Interviewer: How does an antibody grip a surface that mixes acidic side chains, which are costly to pull out of water, with histidines, aromatic rings and exposed backbone? That is the problem at this site on a bacterial rubredoxin-like domain-containing protein.

The target sequence is: MWYCRVCGLEYDYSPWGGDERTPDHSICECCGIEFGYEDHTISSTRNYRQQWLSAGSKWFDPKRRPNNWDVSSQLGQVPISYR

The starting antibody Fv is: VH: EVQLVESGGGLIQPGGSLRLSCAASGLTLEDNPISWVRQAPGKGLEWVSVIPDDGSTYYADSVKGRFTISRDNSKNTLYLQMNSLRAEDTAVYYCARLSHVRNSWGQGTLVTVSS VL: DIQMTQSPSSLSASVGDRVTITCQASQDIGRKLNWYQQKPGKAPKLLIYDASKLHTGVPSRFSGSGSGTDFTFTISSLQPEDIATYYCQQKYGYRRTFGQGTRLEIK

The two are predicted to dock like this:
Amino acid sequence: MWYCRVCGLEYDYSPWGGDERTPDHSICECCGIEFGYEDHTISSTRNYRQQWLSAGSKWFDPKRRPNNWDVSSQLGQVPISYR
Amino acid sequence: EVQLVESGGGLIQPGGSLRLSCAASGLTLEDNPISWVRQAPGKGLEWVSVIPDDGSTYYADSVKGRFTISRDNSKNTLYLQMNSLRAEDTAVYYCARLSHVRNSWGQGTLVTVSS
Amino acid sequence: DIQMTQSPSSLSASVGDRVTITCQASQDIGRKLNWYQQKPGKAPKLLIYDASKLHTGVPSRFSGSGSGTDFTFTISSLQPEDIATYYCQQKYGYRRTFGQGTRLEIK
């Protein structure tokens, strides 16, 4: 399983490819990051996360939000090097 | 609030060189990729170049080899070095954040390439 | 570069008309397509992202559809303030190429 570097949303494929350096430029359903645009570096990833959290951690696609969703639990899934 | 302010446009002869600047506030260029987009008078938009957060560079085929994008993180300023200018490079040059979630444009700077 | 071909290059319509603009990509880009409105002397304004989603504050008379290579932008009932040039833009990668534009006029 793979996880969004920003918000920790779980994916059944790697948005960054097998080498973790070939982003597919799709949009994270939760935080709205475009994979490969503002989430290459730790600094840019944290900057986007801070802005997303400050705006109320709203889902980019609200229809995909699970019932009883908890942002703190999902953030625990963020890869440790991007926290 | 994000602000992008372009400068450095002017009149230049064919074959000349010019450097454009884009001063950013409300975001850091190191973390927020900004593109150059141009528009010839009375014509459509043309994407020119981007430098993503990892520092790699991408160029439109029409400018590759002549234009160089760079940034100075200490000044929070994006640059476009334009060499071997041609009449078809005449345009208003915008710097723009082209993220679908956070889309922002400057007001543009005019570059005129004419004898 | 992925080529984006818009049709028509210009059109005239009356207030209240349904307006349709199309955009064709030179390869499959999924739904990675934006629509912009540009009024004279102004920077472009994002209207539609990911082929069909309205950007914040955009009136509901604007819509988009399509995927793959063929995309459609629609104004359901043209208003006088909709005089502008409209651009599609692909975002399949770091290269964000635009269509040629469609100039819309009111009869």

Designer: The structures here are modelled, so read every effect on binding as a prediction, not a measurement. H: and L: mark the binder's heavy and light chains, numbered sequentially along each, and residues without a prefix are the target's.

Interviewer: The first candidate changes L:Asp50 to Leu and L:Tyr94 to His. The aspartate grazes Ile27, while the tyrosine lies against His25 and Gly36 and hydrogen-bonds to His40 and the Gly36 backbone. Is affinity expected to increase?

Designer: No, a decrease is expected. The model finds no reliable pose, so there are no contacts to explain it, and neither mutation can be blamed alone.

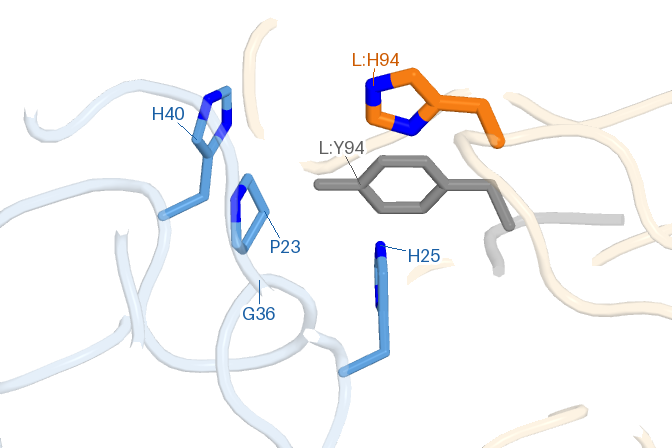
L:Tyr94 to His near Pro23, His25, Gly36 and His40, with the old side chain gray, the new one orange and target residues blue. Here and below, any dashes link polar atoms that lie close in one sampled model; the text follows the consensus of the predictions, so the two can differ.

Interviewer: Could you tell me whether L:Gly93 to Ser improves affinity? The glycine just brushes His25.

Designer: Yes, predicted affinity improves, making this the running best. Serine also only brushes His25, and H:Pro33 loses contact with Glu38, so the contacts don't explain the gain. Replacing a flexible glycine may steady CDR-L3.

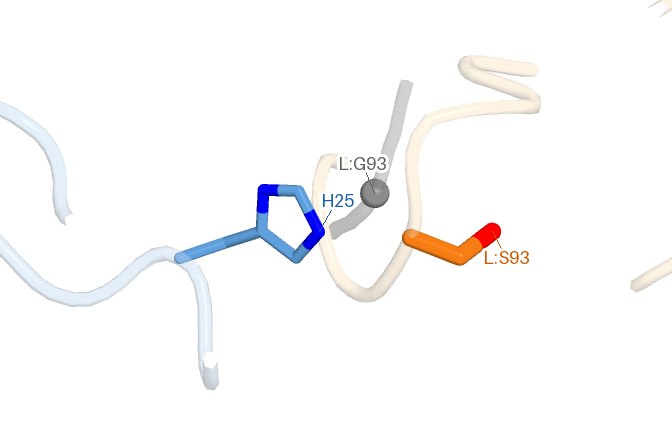
L:Gly93 to Ser beside His25.

Interviewer: L:Tyr94 to Asp removes the ring that meets His25, Gly36 and His40. Does this candidate bind worse than the running best?

Designer: No, it is predicted to be about equivalent. Aspartate only skims His25 and Gly36, the tyrosine's hydrogen bonds disappear, and H:Arg97 loses its salt bridge to Glu38. The ring seems less essential than its contacts suggest, though tyrosine stays.

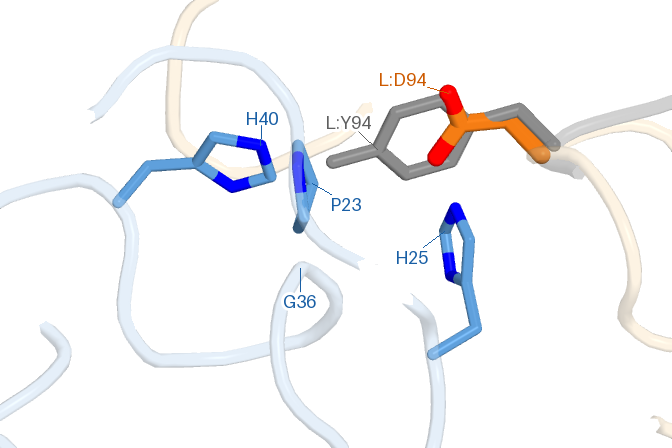
L:Tyr94 to Asp among Pro23, His25, Gly36 and His40.

Interviewer: In CDR-H1, H:Asp31 rests on the helical Ser43, Ser44 and Asn47, hydrogen-bonding to Ser43 and the Ser44 backbone. Is H:Asp31 to Phe enhancing, neutral or detrimental?

Designer: Enhancing, by prediction, and it is carried forward. Phenylalanine covers the same residues without those bonds. Elsewhere, H:Asn32 meets Glu38, and H:His100 trades Gly32 and Phe60 for a hydrogen bond to Glu34. The helix may suit a broad ring better than a charge that must shed water.

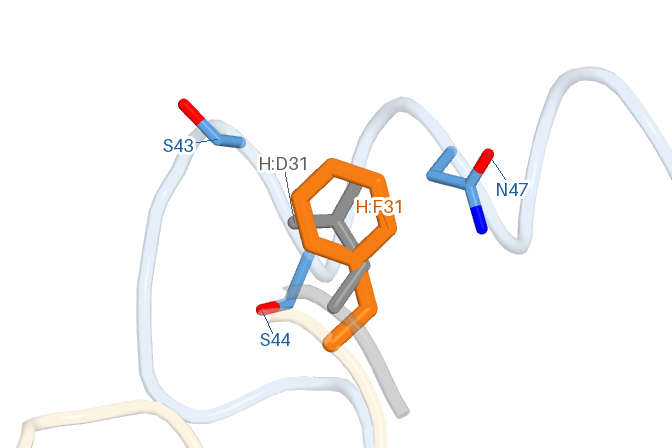
H:Asp31 to Phe against Ser43, Ser44 and Asn47.

Interviewer: I'm weighing an order for H:Asp54 to Glu with L:Lys32 to Tyr. The aspartate forms a salt bridge with Arg21 and a hydrogen bond with His40, and the lysine bonds to the Asp24 backbone. Better or worse?

Designer: Far worse in predicted binding, with no dependable pose. A longer acid or a bulky ring could upset those polar contacts, but their effects can't be separated.

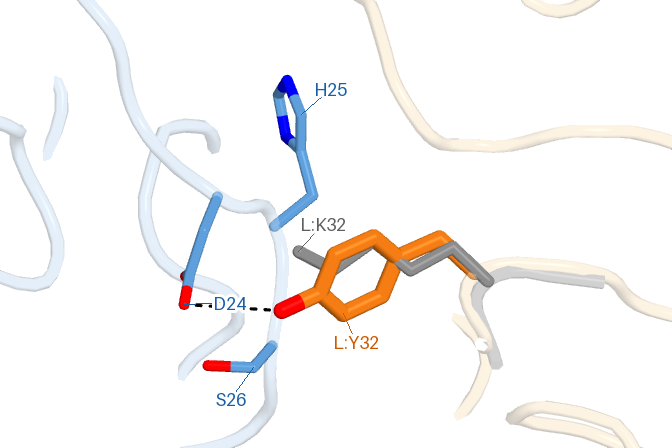
L:Lys32 to Tyr near Asp24, His25 and Ser26.

Interviewer: Take H:Phe31 to Ser with L:Tyr94 to Lys. One ring covers Ser43, Ser44 and Asn47, and the other meets Pro23, His25, Gly36 and His40. Should we expect higher affinity?

Designer: No, a large decrease is expected, and the binder can't be placed with confidence. Since L:94 tolerates aspartate, losing the phenylalanine is a plausible cause, but lysine may do its own harm.

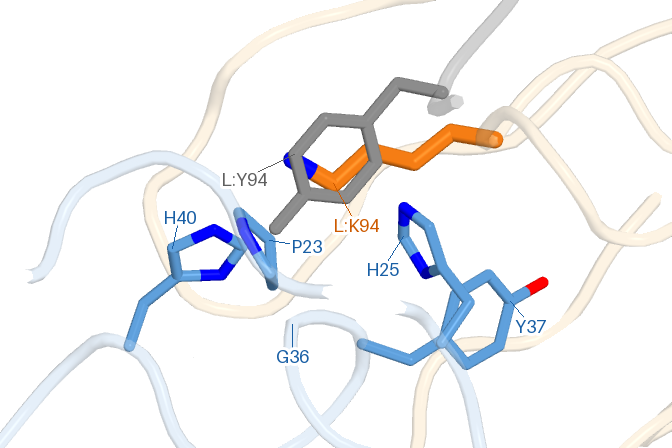
L:Tyr94 to Lys with Pro23, His25, Gly36, Tyr37 and His40.

Interviewer: H:Phe31 to Tyr adds a hydroxyl to the ring on that helix. Can you say whether affinity improves?

Designer: No, predicted affinity holds about steady. Tyrosine also covers Ser43, Ser44 and Asn47 and gains no hydrogen bond, which suggests that the shared ring does the work. Phenylalanine stays.

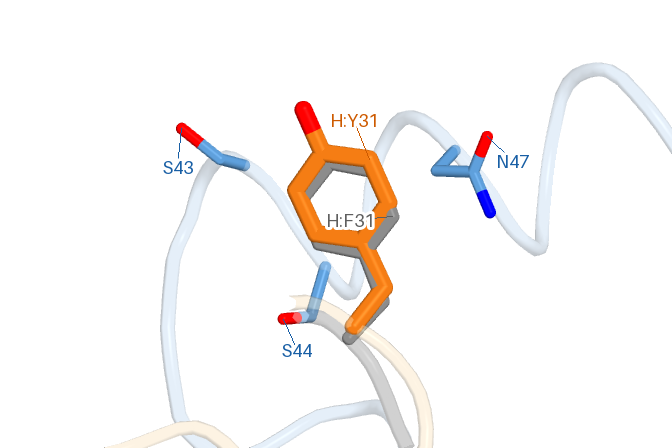
H:Phe31 to Tyr beside Ser43, Ser44 and Asn47.

Interviewer: H:Pro52 to Leu and L:Lys53 to Arg replace residues with no consistent target contact. Is this candidate a worse binder than the running best?

Designer: No, it is predicted to be better, and both mutations are kept. Leucine reaches His40 and arginine forms a salt bridge with Glu29, although H:Asp53 loses its hydrogen bond to Thr41 and H:Asp54 its bond to His40. Added nonpolar contact, a positive charge facing an acidic target, or both could be responsible.

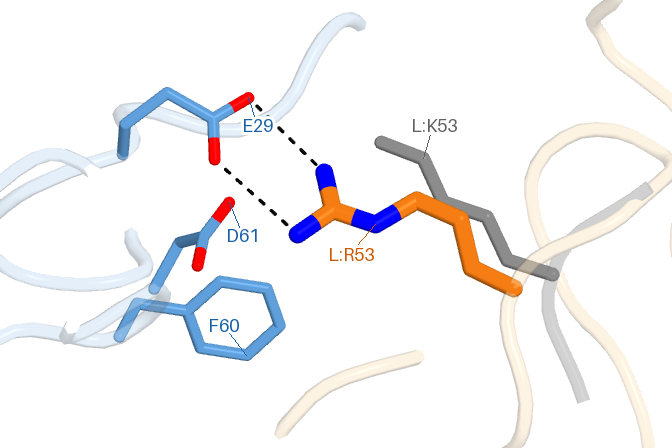
L:Lys53 to Arg with Glu29, Phe60 and Asp61.

Interviewer: In CDR-H2, H:Asp53 hydrogen-bonds to Ser44 and to both the side chain and backbone of His40. How would you classify H:Asp53 to Tyr?

Designer: Detrimental to predicted affinity. Tyrosine leans on His40 and Thr41 but makes none of those bonds, while H:Phe31 loses Ser43 and H:Leu52 loses His40. This spot probably needs a compact hydrogen-bond acceptor.

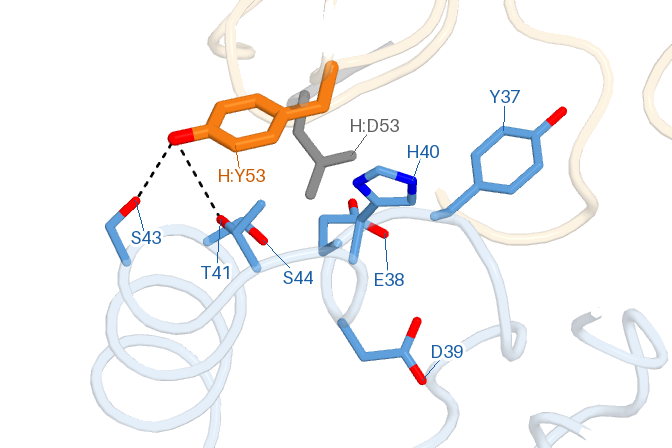
H:Asp53 to Tyr among target residues including His40, Thr41, Ser43 and Ser44.

Interviewer: Suppose I order L:Lys32 to Thr with L:Asp50 to Ile. The lysine bonds to the Asp24 backbone and touches His25, and the aspartate grazes Ile27. Would binding be better or worse?

Designer: Worse; modelled binding drops. Isoleucine settles against Ile27 and L:Lys91 gains a salt bridge to Glu34, but threonine hardly reaches Asp24 or His25. The lost backbone bond may outweigh the gains, though removing the aspartate could also cost something.

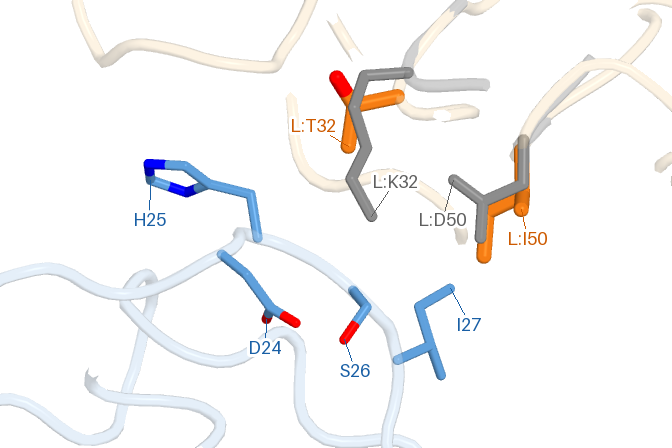
L:Lys32 to Thr and L:Asp50 to Ile along Asp24, His25, Ser26 and Ile27.

Interviewer: In CDR-H3, H:Ser99 touches Tyr37, while H:Arg102 pairs with Glu38 and lies against Tyr48. Is H:Ser99 to Ala with H:Arg102 to Leu expected to raise affinity?

Designer: No, essentially no change is expected, and neither is kept. Alanine still touches Tyr37, while leucine makes no lasting contact. A new salt bridge from L:Lys91 to Glu34 may offset the lost one.

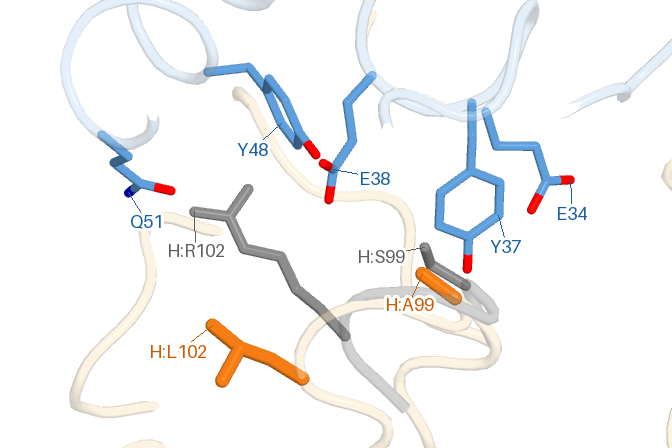
H:Ser99 to Ala and H:Arg102 to Leu with Glu34, Tyr37, Glu38, Tyr48 and Gln51.

Interviewer: Could you tell me whether H:Asp54 to Thr with H:His100 to Tyr improves affinity? The aspartate touches His40, and the histidine sits against Ile27 and hydrogen-bonds to Glu34.

Designer: No, computed affinity drops. Threonine keeps the His40 contact and tyrosine meets Ile27 and Phe60, but the Glu34 bond goes. So do the H:Arg102 salt bridge to Glu38 and the H:Leu52 contact with His40. Those losses may explain the drop, and either mutation could cause them.

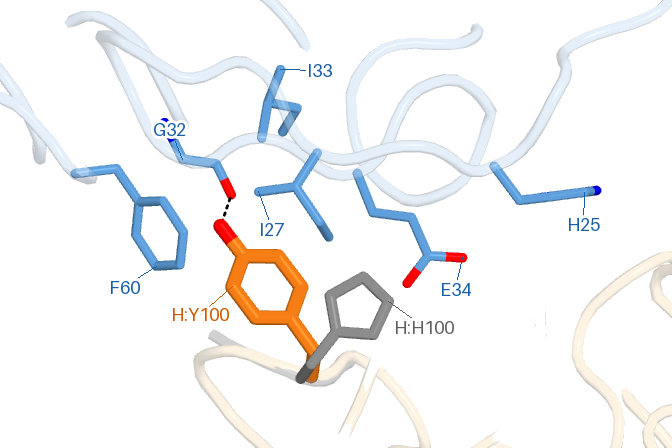
H:His100 to Tyr near target residues including Ile27, Gly32, Glu34 and Phe60.

Interviewer: H:Pro33 rests against Tyr37 and hydrogen-bonds to it through its own backbone. Does H:Pro33 to Leu bind worse than the running best?

Designer: Yes, it is predicted to be worse. Leucine still touches Tyr37, but the hydrogen bond is gone, and H:Leu52 and L:Tyr49 lose His40 and Phe60, respectively. Proline's rigid ring may hold the loop in a shape that suits the wider interface.

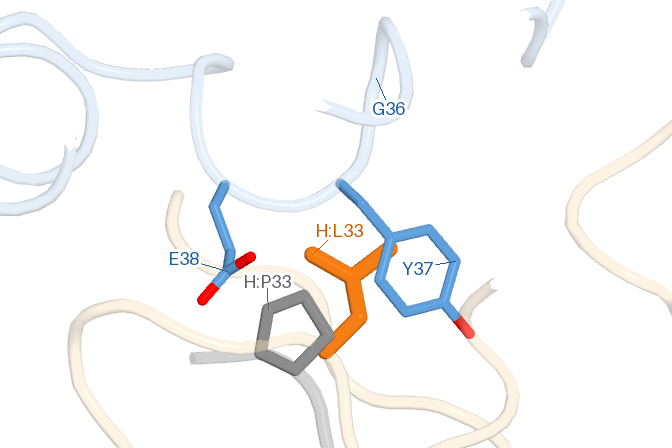
H:Pro33 to Leu beside Gly36, Tyr37 and Glu38.

Interviewer: Classify L:Lys91 to Ser with L:Tyr92 to Ser: enhancing, neutral or detrimental? Both old residues skim His25, and the lysine also skims Ile27.

Designer: Enhancing, as predicted, so this becomes the running best. The serines themselves make only glancing contact. L:Asp50 now lies against Ile27 and L:Arg53 against Phe60, while H:Val101 leaves Phe60 and L:Arg96 loses a hydrogen bond to His25. Smaller side chains may let the light chain seat better, but neither earns the credit alone.

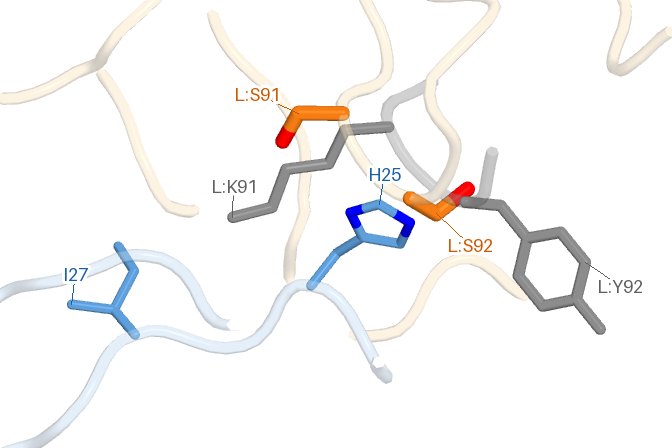
L:Lys91 to Ser and L:Tyr92 to Ser near His25 and Ile27.

Interviewer: I'm considering H:Leu52 to Trp, where leucine rests on His40. Does it bind better or worse?

Designer: Worse, according to the prediction. Tryptophan meets Tyr37 instead. Its neighbour H:Asp53 gains a bond to Thr41 but loses its His40 backbone bond and its close fit against Ser44. The large ring probably displaces that aspartate.

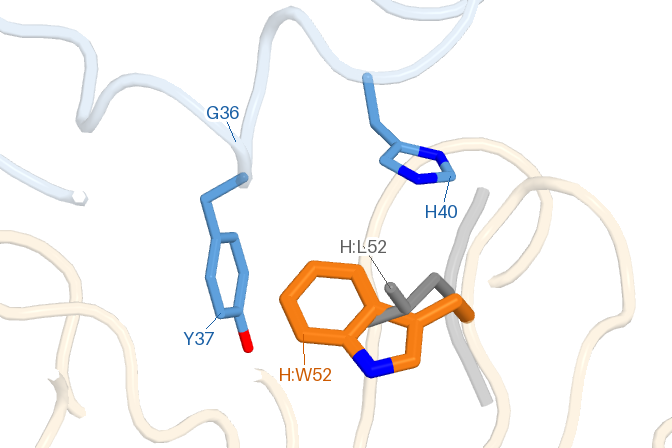
H:Leu52 to Trp with Gly36, Tyr37 and His40.

Interviewer: Which candidate ranks highest overall?

Designer: The one combining H:Phe31, H:Leu52, L:Arg53, L:Ser91, L:Ser92 and L:Ser93. Its predicted binding is far better than the start's, and its interface is modelled with confidence.

Its sequence is: VH: EVQLVESGGGLIQPGGSLRLSCAASGLTLEFNPISWVRQAPGKGLEWVSVILDDGSTYYADSVKGRFTISRDNSKNTLYLQMNSLRAEDTAVYYCARLSHVRNSWGQGTLVTVSS VL: DIQMTQSPSSLSASVGDRVTITCQASQDIGRKLNWYQQKPGKAPKLLIYDASRLHTGVPSRFSGSGSGTDFTFTISSLQPEDIATYYCQQSSSYRRTFGQGTRLEIK

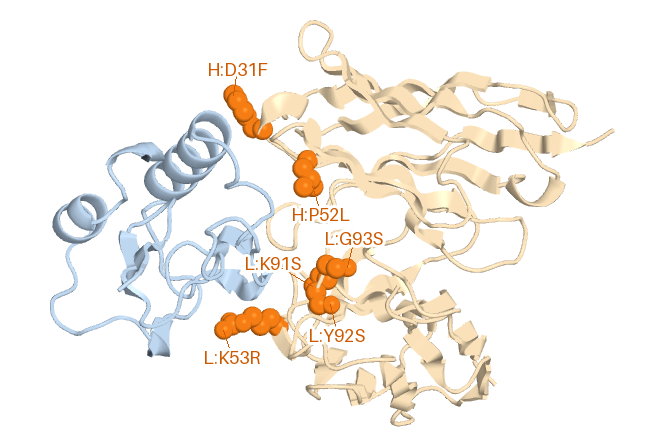
The whole final complex, with the target pale blue, the binder pale orange and side chains that differ from the start as orange spheres.

Interviewer: So what does this target want from a binder?

Designer: The predictions favor an aromatic ring at H:31 over the helix, proline at H:33 against Tyr37, and a compact acceptor, aspartate, at H:53 for His40 and Ser44. They also favor serine at L:93 and, judged only as pairs, small residues at L:91 and L:92, and leucine at H:52 with arginine at L:53. In the final model, that arginine lies on Phe60 and pairs with Asp61.

Around these, L:Arg96 and H:Arg102 meet the charges of Glu34 and Glu38, L:Lys32 and H:His100 bond to exposed target backbone, and H:His100 and L:Tyr49 cover Ile27 and Phe60. A contact isn't always a requirement, since candidates lacking L:Tyr94 or H:Arg102 can hold their predicted affinity.

The predictions argue against bulky aromatics at H:52 and H:53 and leucine at H:33. With less certainty, because those mutations come only in pairs, they also argue against replacing L:Lys32, L:Asp50, H:Asp54 or H:His100.